Mutations in a minibinder against an HTH dtxR-type domain-containing protein from Thermococci

The target is an HTH dtxR-type domain-containing protein from Thermococci, and the binder is a minibinder of 70 residues.

Target sequence: MVSKREEEYLEVMYLLQKNKGVIRVKDIAKILKVKPPSVVDALKKLSKKGLVEYEKHDRITLTEEGRKIAEETYSKHILLTEFFTNVLGIPPEIAEEDACQFEHYVSEVTVKRIREFITYIQENCPYVLKQFLKKVQEEDKNQKTPAR

Starting binder, the first baseline: MLSRRQIFERAREIAGGNGALASQLRQDLRVILKAGTDEDDDDAVLYTEEEVSAIFERLLRDYAEYAAAQ

Modelled complex:
């Protein structure tokens, strides 16, 4: 079983591999805002689970299983953020934070159905969706949040 | 020349209210712009327009390929 924190590590490693071609302890530490020894401890635990290959001198790679989990987490995050913002009208910062929480607990069946629902509503009920989003945005403007 | 702050702002402009695209860009840019540097000040590291365009072109292409594979 992979914890939420472990999925966060795997996702960052996936993003580093995809965008930089290399995964380094210092970059993981920077992005997750943790100390390098904490990263090393996490990598050892993930290695024992067969999700990363961590050689003690330098090379960090995702295994096939680790990459699959990271990619699934990434895609769930994007889909949930899209649903929260584009269908429910949730402000982007809140939607992204909520997506981060939900992506670890939502099943693939639910994610697939949300994707299908988004497509269905956009194709069949776009005017109703636009009216709902306008209503929510107007309500948000009328409920000012104190600066602080 | 563009700072990290300006690049994130441009990402929001490119997304144009598309929450999924905004999230994809923000997650990838966080890694692209902050890995390999010790500088935490988003205004201190500068990129040329050519570098910024190349980053966005690659990301948008990758997203299109990912979507087609689904």
């Amino acid at each position: 079983m992979v914890s939420k924190r472990e999925e966060e590590y795997l996702e960052v490693m996936y993003l580093l591999q995809k965008n930089k071609g290399v995964i380094r302890v210092k970059d993981i530490a920077k992005i997750l805002k943790v100390k390098p020894p904490s990263v090393v401890d996490a990598l050892k635990k993930l290695s024992k689970k067969g999700l990363v290959e961590y050689e003690k001198h330098d090379r960090i790679t995702l295994t096939e299983e680790g990459r699959k989990i990271a990619e699934e987490t990434y895609s769930k995050h994007i889909l949930l953020t899209e649903f929260f913002t584009n269908v429910l009208g949730i402000p982007p910062e809140i939607a992204e934070e909520d997506a981060c929480q939900f992506e670890h607990y939502v099943s693939e069946v639910t994610v697939k159905r949300i994707r299908e629902f988004i497509t269905y509503i956009q194709e069949n009920c776009p005017y109703v969706l636009k009216q709902f989003l306008k209503k929510v945005q107007e309500e948000d403007k009328n409920q000012k949040t104190p600066a602080r | 020349m563009l700072s990290r702050r300006q690049i994130f702002e441009r990402a929001r402009e490119i997304a144009g209210g598309n929450g999924a695209l905004a999230s994809q860009l923000r997650q990838d840019l966080r890694v692209i712009l902050k890995a390999g540097t010790d500088e935490d000040d988003d205004d201190a590291v500068l990129y040329t327009e050519e570098e910024v365009s190349a980053i966005f072109e690659r990301l948008l292409r990758d997203y299109a390929e990912y979507a087609a594979a689904q």

Structures and binding outcomes alike are computed here; none of them has been measured in an experiment.

The first mutant carries Arg30Lys and Val31Ala, neighbours on the binder's second helix. In the baseline, Arg30 lies against the target's Ile31, and Val31 fills a greasy patch made by the target's Leu15, Leu16 and Ile31. Predicted binding is far weaker, and the baseline stays. The model settles on no reliable placement for the mutant, so new contacts cannot be read. Alanine offers less nonpolar surface than valine, which probably hurts, but the two mutations are not separated.

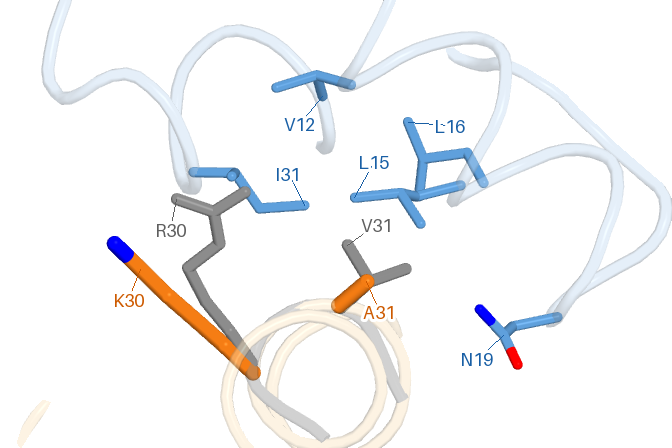
Val31Ala and Arg30Lys, laid onto the earlier design's pose, with old side chains in gray, new ones in orange and the target's Val12, Leu15, Leu16, Asn19 and Ile31 in blue. The close-ups each come from a single predicted structure, whose polar contacts are dashed; the description keeps to bonds found in a majority of the models.

The next mutant combines Ala20Tyr, Asp28Phe, Glu39Gln and Tyr66Lys. On helix 2, Ala20 packs against the target's Glu82, while Asp28 forms a salt bridge with Lys18 and hydrogen bonds to Asn19 and Tyr74. Glu39, in the loop that follows, and Tyr66, on helix 3, make only marginal contact, with Lys30 and with Glu71 and Ser75 respectively. The mutant is expected to be a much weaker binder and is dropped. Its pose is again unreliable. Phenylalanine cannot replace the charge and hydrogen bonds of Asp28, a likely part of the loss, though any of the four could contribute.

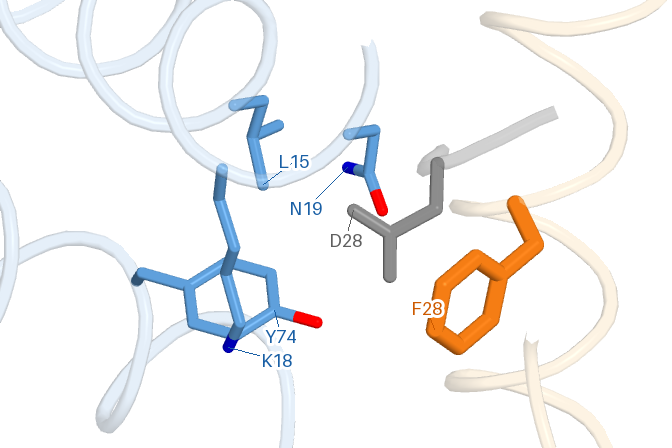
Asp28Phe, with the target's Leu15, Lys18, Asn19 and Tyr74.

Asp40Asn stands alone in its mutant. Asp40 sits in the loop after helix 2 and forms a salt bridge with the target's Lys30. The change is predicted to be severely damaging, and the baseline is kept. No dependable pose emerges, but asparagine is close to aspartate in size and lacks its negative charge, so the lost attraction to Lys30 is the probable reason.

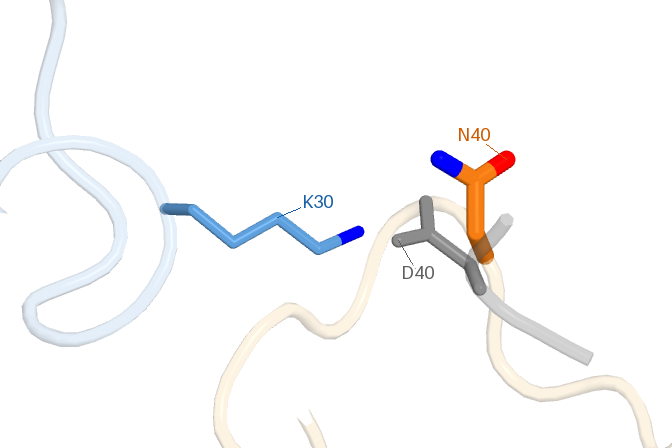
Asp40Asn, laid onto the earlier design's pose, with the target's Lys30.

Ile32Phe and Ala35Lys come together next. Ile32, on helix 2, packs on the target's Asn19, and its backbone hydrogen-bonds to Lys20; Ala35, just beyond the helix, rests on Lys20 and Asp27. The mutant falls far behind in the prediction and is not carried forward. The model gives no trustworthy arrangement. A lysine at position 35 would probably bring unwelcome positive charge towards Lys20, but the share of each mutation is unknown.

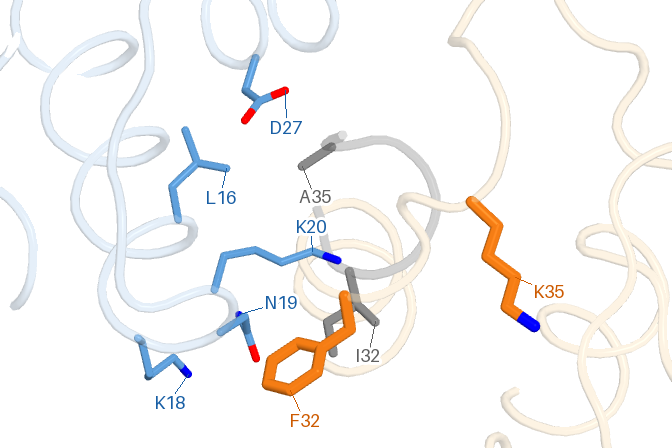
Ala35Lys and Ile32Phe, laid onto the earlier design's pose, with the target's Leu16, Lys18, Asn19, Lys20 and Asp27.

Another mutant holds Ala22Gly, Leu25Met, Arg26Lys and Tyr66Trp. Ala22 and Leu25, both on helix 2, have no steady contact with the target. Arg26, on the same helix, forms a salt bridge with the target's Glu96, and Tyr66 grazes Glu71 and Ser75. Predicted binding is much weaker, so the baseline remains. With no confident placement, the contacts do not explain the result; Arg26Lys even preserves the positive charge.

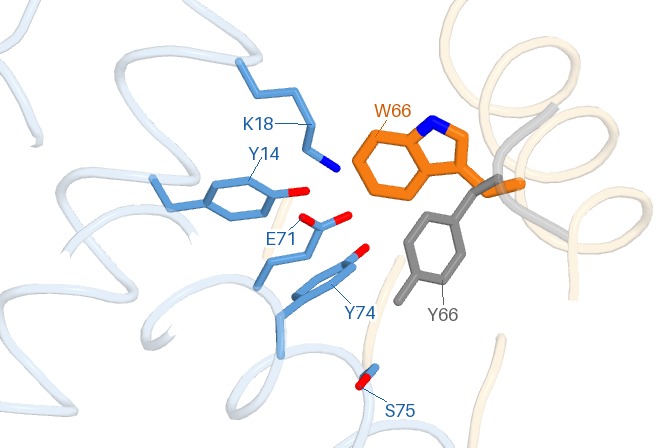
Tyr66Trp, laid onto the earlier design's pose, with the target's Tyr14, Lys18, Glu71, Tyr74 and Ser75.

Gln24Phe and Asp28Arg both fall on helix 2. Gln24 packs on the target's Ile78, and Asp28 holds its salt bridge with Lys18 and its hydrogen bonds to Asn19 and Tyr74. This mutant is expected to be a far stronger binder and becomes the new baseline. Phe24 now packs on both Tyr74 and Ile78, while Arg28 keeps the two hydrogen bonds but gives up the salt bridge. The extra aromatic surface against Tyr74 and Ile78 probably helps, although the pair is not tested separately.

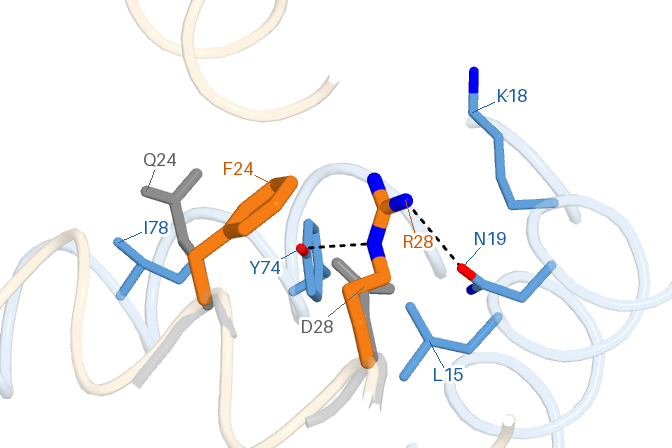
Asp28Arg and Gln24Phe, with the target's Leu15, Lys18, Asn19, Tyr74 and Ile78.

On this baseline, Phe24Tyr is paired with Ala35Glu. Phe24 covers the target's Tyr74 and Ile78, and Ala35 still rests on Lys20 and Asp27. The mutant is predicted to bind far worse, and the baseline stands. Its pose is not resolved with confidence. Tyrosine adds a polar hydroxyl on a largely nonpolar contact, and glutamate brings negative charge near Asp27; either may contribute.

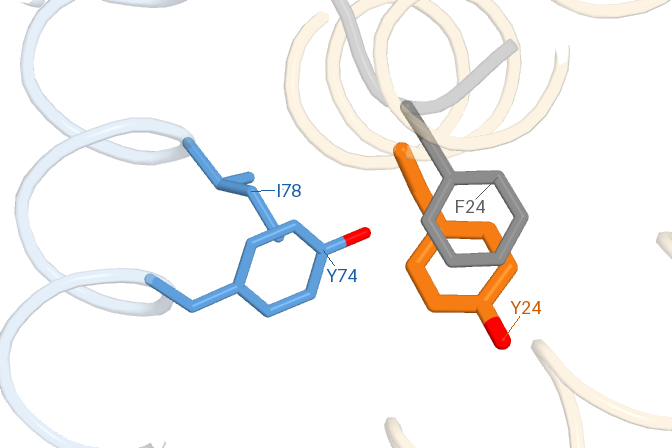
Phe24Tyr, with the target's Tyr74 and Ile78.

Arg28Asn is a single mutation. Arg28 hydrogen-bonds to the target's Asn19 and Tyr74. The mutant comes out far ahead in the prediction and replaces the baseline. Asn28 keeps both bonds, adds one to Lys18 and packs on Asn19. Removing a positive charge beside Lys18, while retaining a polar side chain, is the likely benefit.

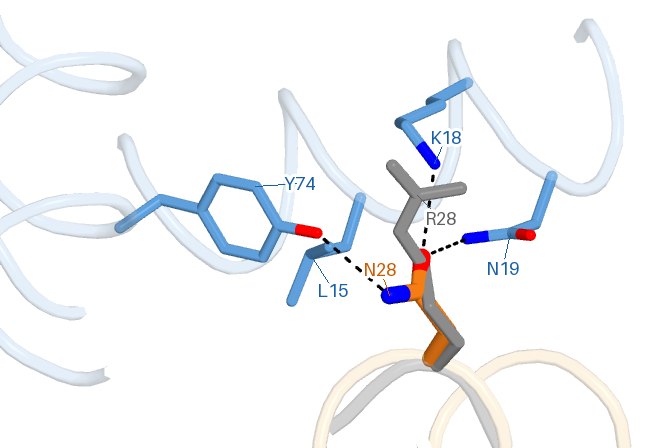
Arg28Asn, with the target's Leu15, Lys18, Asn19 and Tyr74.

The following mutant joins Arg26Asn, Lys34Arg, Ala35Glu and Arg58Ala. Arg26 packs on the target's Glu96 and pairs with its charge; Lys34, near the end of helix 2, only brushes Lys30; Ala35 packs on Lys20 and Asp27; and Arg58, on helix 3, hydrogen-bonds to Asn19. Predicted binding is weaker, and the baseline is retained. Asn26 barely reaches Glu96, Arg34 lies near the like-charged Lys20, Glu35 merely skims Lys30, and Ala58 touches nothing steadily. Losing the charge pair with Glu96 probably costs something, but the four effects cannot be divided.

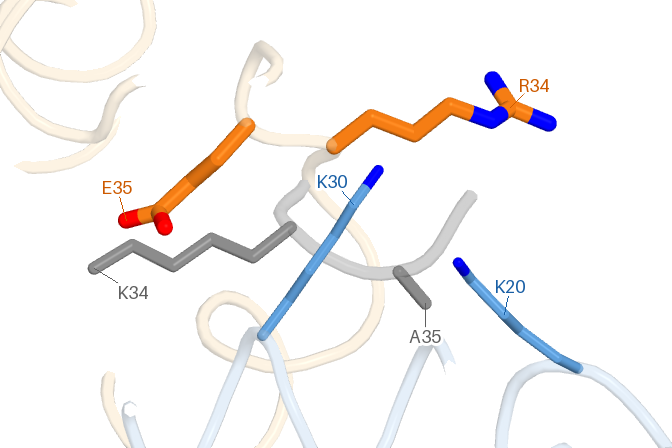
Ala35Glu and Lys34Arg, with the old binder laid onto the new pose and the target's Lys20 and Lys30.

Ala20Leu, Val31Tyr, Ala35Phe and Asp40Gln enlarge three side chains and neutralise a fourth. In the baseline, Ala20 packs on the target's Glu82, Val31 on Leu15, Leu16 and Ile31, and Ala35 on Lys20 and Asp27, while Asp40 pairs with Lys30. The mutant comes out behind in the prediction, so nothing is carried forward. Leu20 still packs on Glu82, Tyr31 spreads to Val12 and Asn19, and Phe35 reaches Leu16, Lys30 and Ile31 as well. Gln40, however, has no steady contact. The lost charge attraction to Lys30 may outweigh the added packing.

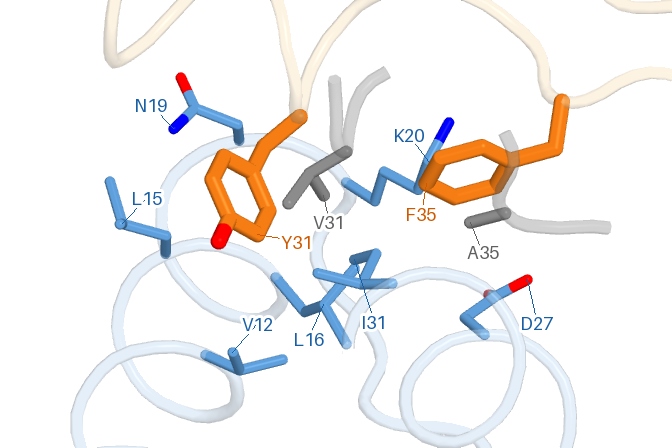
Val31Tyr and Ala35Phe, with the target's Val12, Leu15, Leu16, Asn19, Lys20, Asp27 and Ile31.

Gly19Arg, Arg26Lys, Ile32Thr and Asp38Gln make up another mutant. The backbones of Gly19, at the start of helix 2, and Asp38, in the loop beyond it, hydrogen-bond to the target's Asn86 and Lys30. Arg26 pairs with Glu96, and Ile32 packs on Asn19 while its backbone bonds to Lys20. The combination is predicted to be highly damaging, and the baseline holds. Arg19 packs on Thr85, Asn86 and Pro92, but its backbone bond is gone; Lys26 touches Glu96 without a salt bridge; Thr32 only hydrogen-bonds to Asn19; and Gln38 loses its contact. Threonine's smaller nonpolar surface is one plausible cost among several.

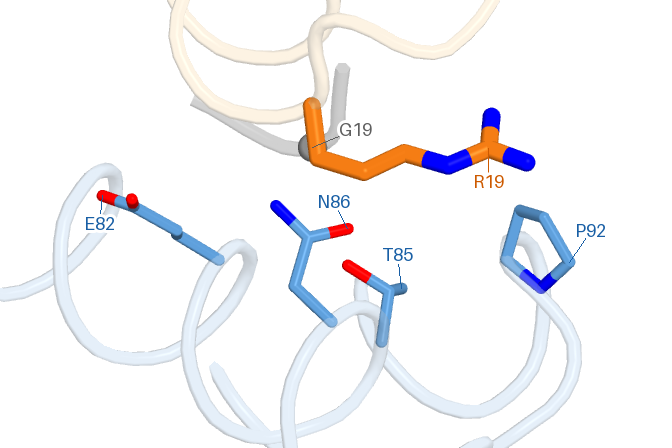
Gly19Arg, with the target's Glu82, Thr85, Asn86 and Pro92.

Asn18Tyr, Lys34Arg, Glu39His and Tyr66Phe are then combined. Asn18, in the loop before helix 2, and Lys34 make slight contact with the target's Asn86 and Lys30. Glu39 bonds to Lys30 through its backbone, and Tyr66 packs on Tyr74 and Ile78 and hydrogen-bonds to Ser75. This is expected to be a weaker binder, and it is set aside. Tyr18 gains packing on Thr85 and Pro92 and a backbone bond to Asn86, yet the backbones of Gly17 and Gly19 lose theirs. Arg34 and His39 scarcely touch Lys30. Phe66 keeps its packing but, lacking the hydroxyl, loses the hydrogen bond to Ser75, a possible contributor.

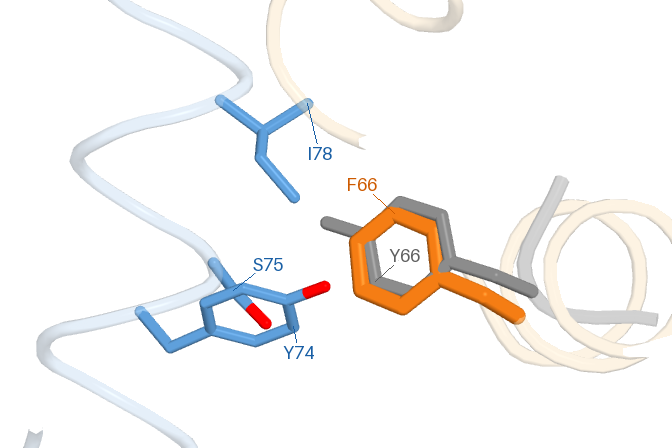
Tyr66Phe, with the target's Tyr74, Ser75 and Ile78.

Ser3Thr, Gln27Leu, Thr37Asn and Tyr66Trp touch four regions. Ser3, near the binder's start, has no steady contact. Gln27, on helix 2, packs on the target's Tyr74 and His77; Thr37, in the loop, grazes Lys30; and Tyr66 makes the contacts just described. The set is predicted to be tolerated, with binding about unchanged, and the baseline stays. Leu27 adds packing on Ile78, Asn37 gains a backbone bond to Lys30, and Trp66 keeps its bond to Ser75 but no longer packs on Tyr74. These gains and losses may roughly cancel.

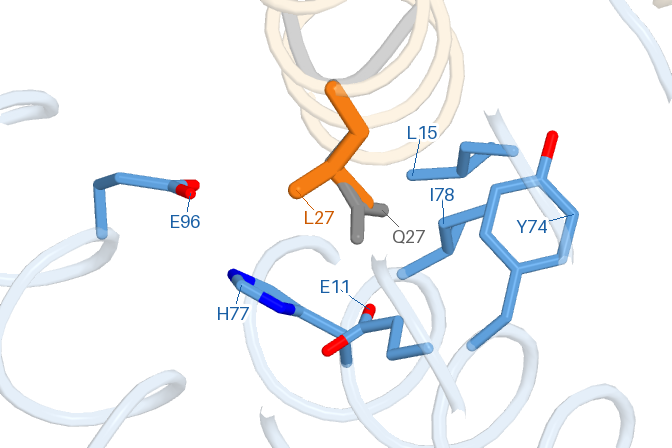
Gln27Leu, with the target's Glu11, Leu15, Tyr74, His77, Ile78 and Glu96.

Ile7Val lies on helix 1, where Ile7 has no steady contact with the target. Predicted binding is essentially unchanged, and the baseline is not replaced. Val7 also makes no contact, and swapping one nonpolar side chain for a slightly smaller one is a mild change.

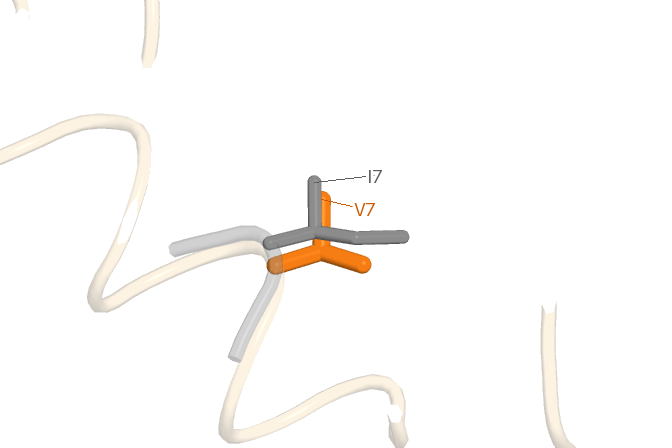
Ile7Val, a position with no target residue close enough to be drawn.

Lys34Tyr, Glu39Ser, Tyr47Phe and Leu60Glu follow. Lys34 only brushes the target's Lys30, and Glu39 bonds to that residue through its backbone. Tyr47, in a loop, and Leu60, on helix 3, are out of steady contact. The mutant is predicted to bind better and becomes the baseline. Tyr34 now grazes Ile31 as well as Lys30, Ser39 keeps the backbone bond, and Phe47 and Glu60 remain without contact. Removing lysine's positive charge near Lys30 may help, but contacts this similar do not explain the gain.

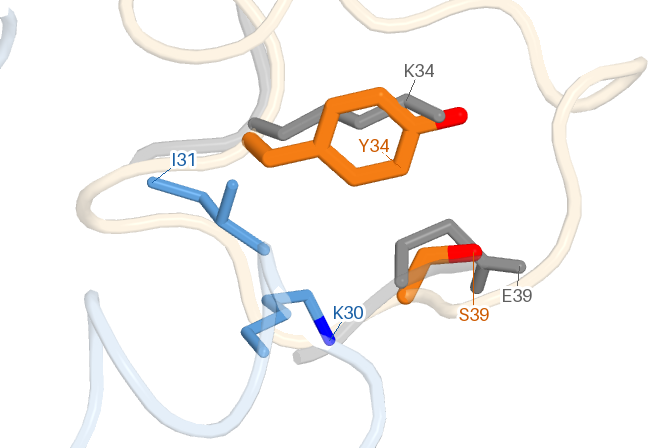
Lys34Tyr and Glu39Ser, with the target's Lys30 and Ile31.

Tyr34Trp and Thr37Asp bring two changes near the target's Lys30, which both old residues touch only lightly. The mutant comes out behind in the prediction, leaving the baseline in place. Trp34 packs on Lys30, and Asp37 packs on it and forms a salt bridge. These contacts look favourable, so they do not account for the weaker prediction.

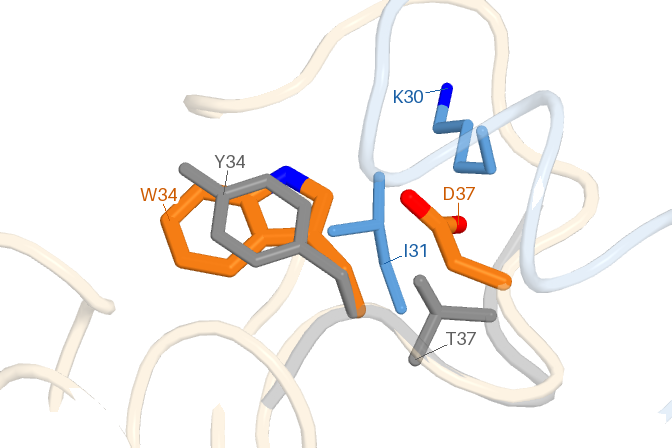
Tyr34Trp and Thr37Asp, with the target's Lys30 and Ile31.

The best design overall is therefore the one that joins Phe24 and Asn28 with Tyr34, Ser39, Phe47 and Glu60. It is predicted to bind far better than the starting binder.

Final binder: MLSRRQIFERAREIAGGNGALASFLRQNLRVILYAGTDSDDDDAVLFTEEEVSAIFERLERDYAEYAAAQ

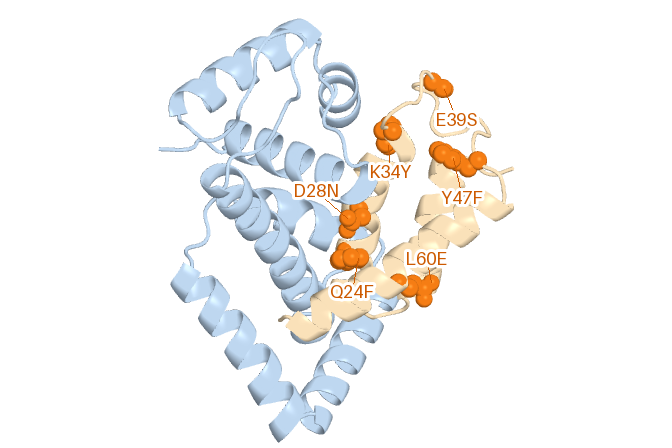
The whole final complex, with the target in pale blue, the binder in pale orange and the side chains that differ from the start as orange spheres.

What this target wants, as far as the predictions go, is a second helix that matches nonpolar to nonpolar and charge to opposite charge. Position 24 favors phenylalanine against the target's Tyr74 and Ile78. Position 28 favors a small polar side chain: asparagine is predicted to be clearly better than arginine beside Lys18, Asn19 and Tyr74, though it is never compared directly with the original aspartate. Valine at 31 and isoleucine at 32 supply nonpolar surface, and every mutant that alters either is predicted to be worse, always in company with other changes.

The predictions also favor keeping negative charge at position 40, opposite the target's Lys30; this is the best-isolated loss. Arginine at 26, facing Glu96, looks worth keeping, since lysine and asparagine appear only in mutants predicted to be weaker. The same caution applies to alanine at 35, where lysine, glutamate and phenylalanine all accompany predicted losses. Position 66 seems to want an aromatic residue that can also hydrogen-bond to Ser75, as tyrosine and tryptophan do, although tryptophan's record is mixed. Position 34 favors tyrosine over lysine only as part of a group. The things to avoid are positive charge beside Lys18, loss of the charge opposite Lys30, and the assumption that more contact means a better prediction: several mutants gain packing and still fall behind. Whether any of these designs binds in reality remains unknown.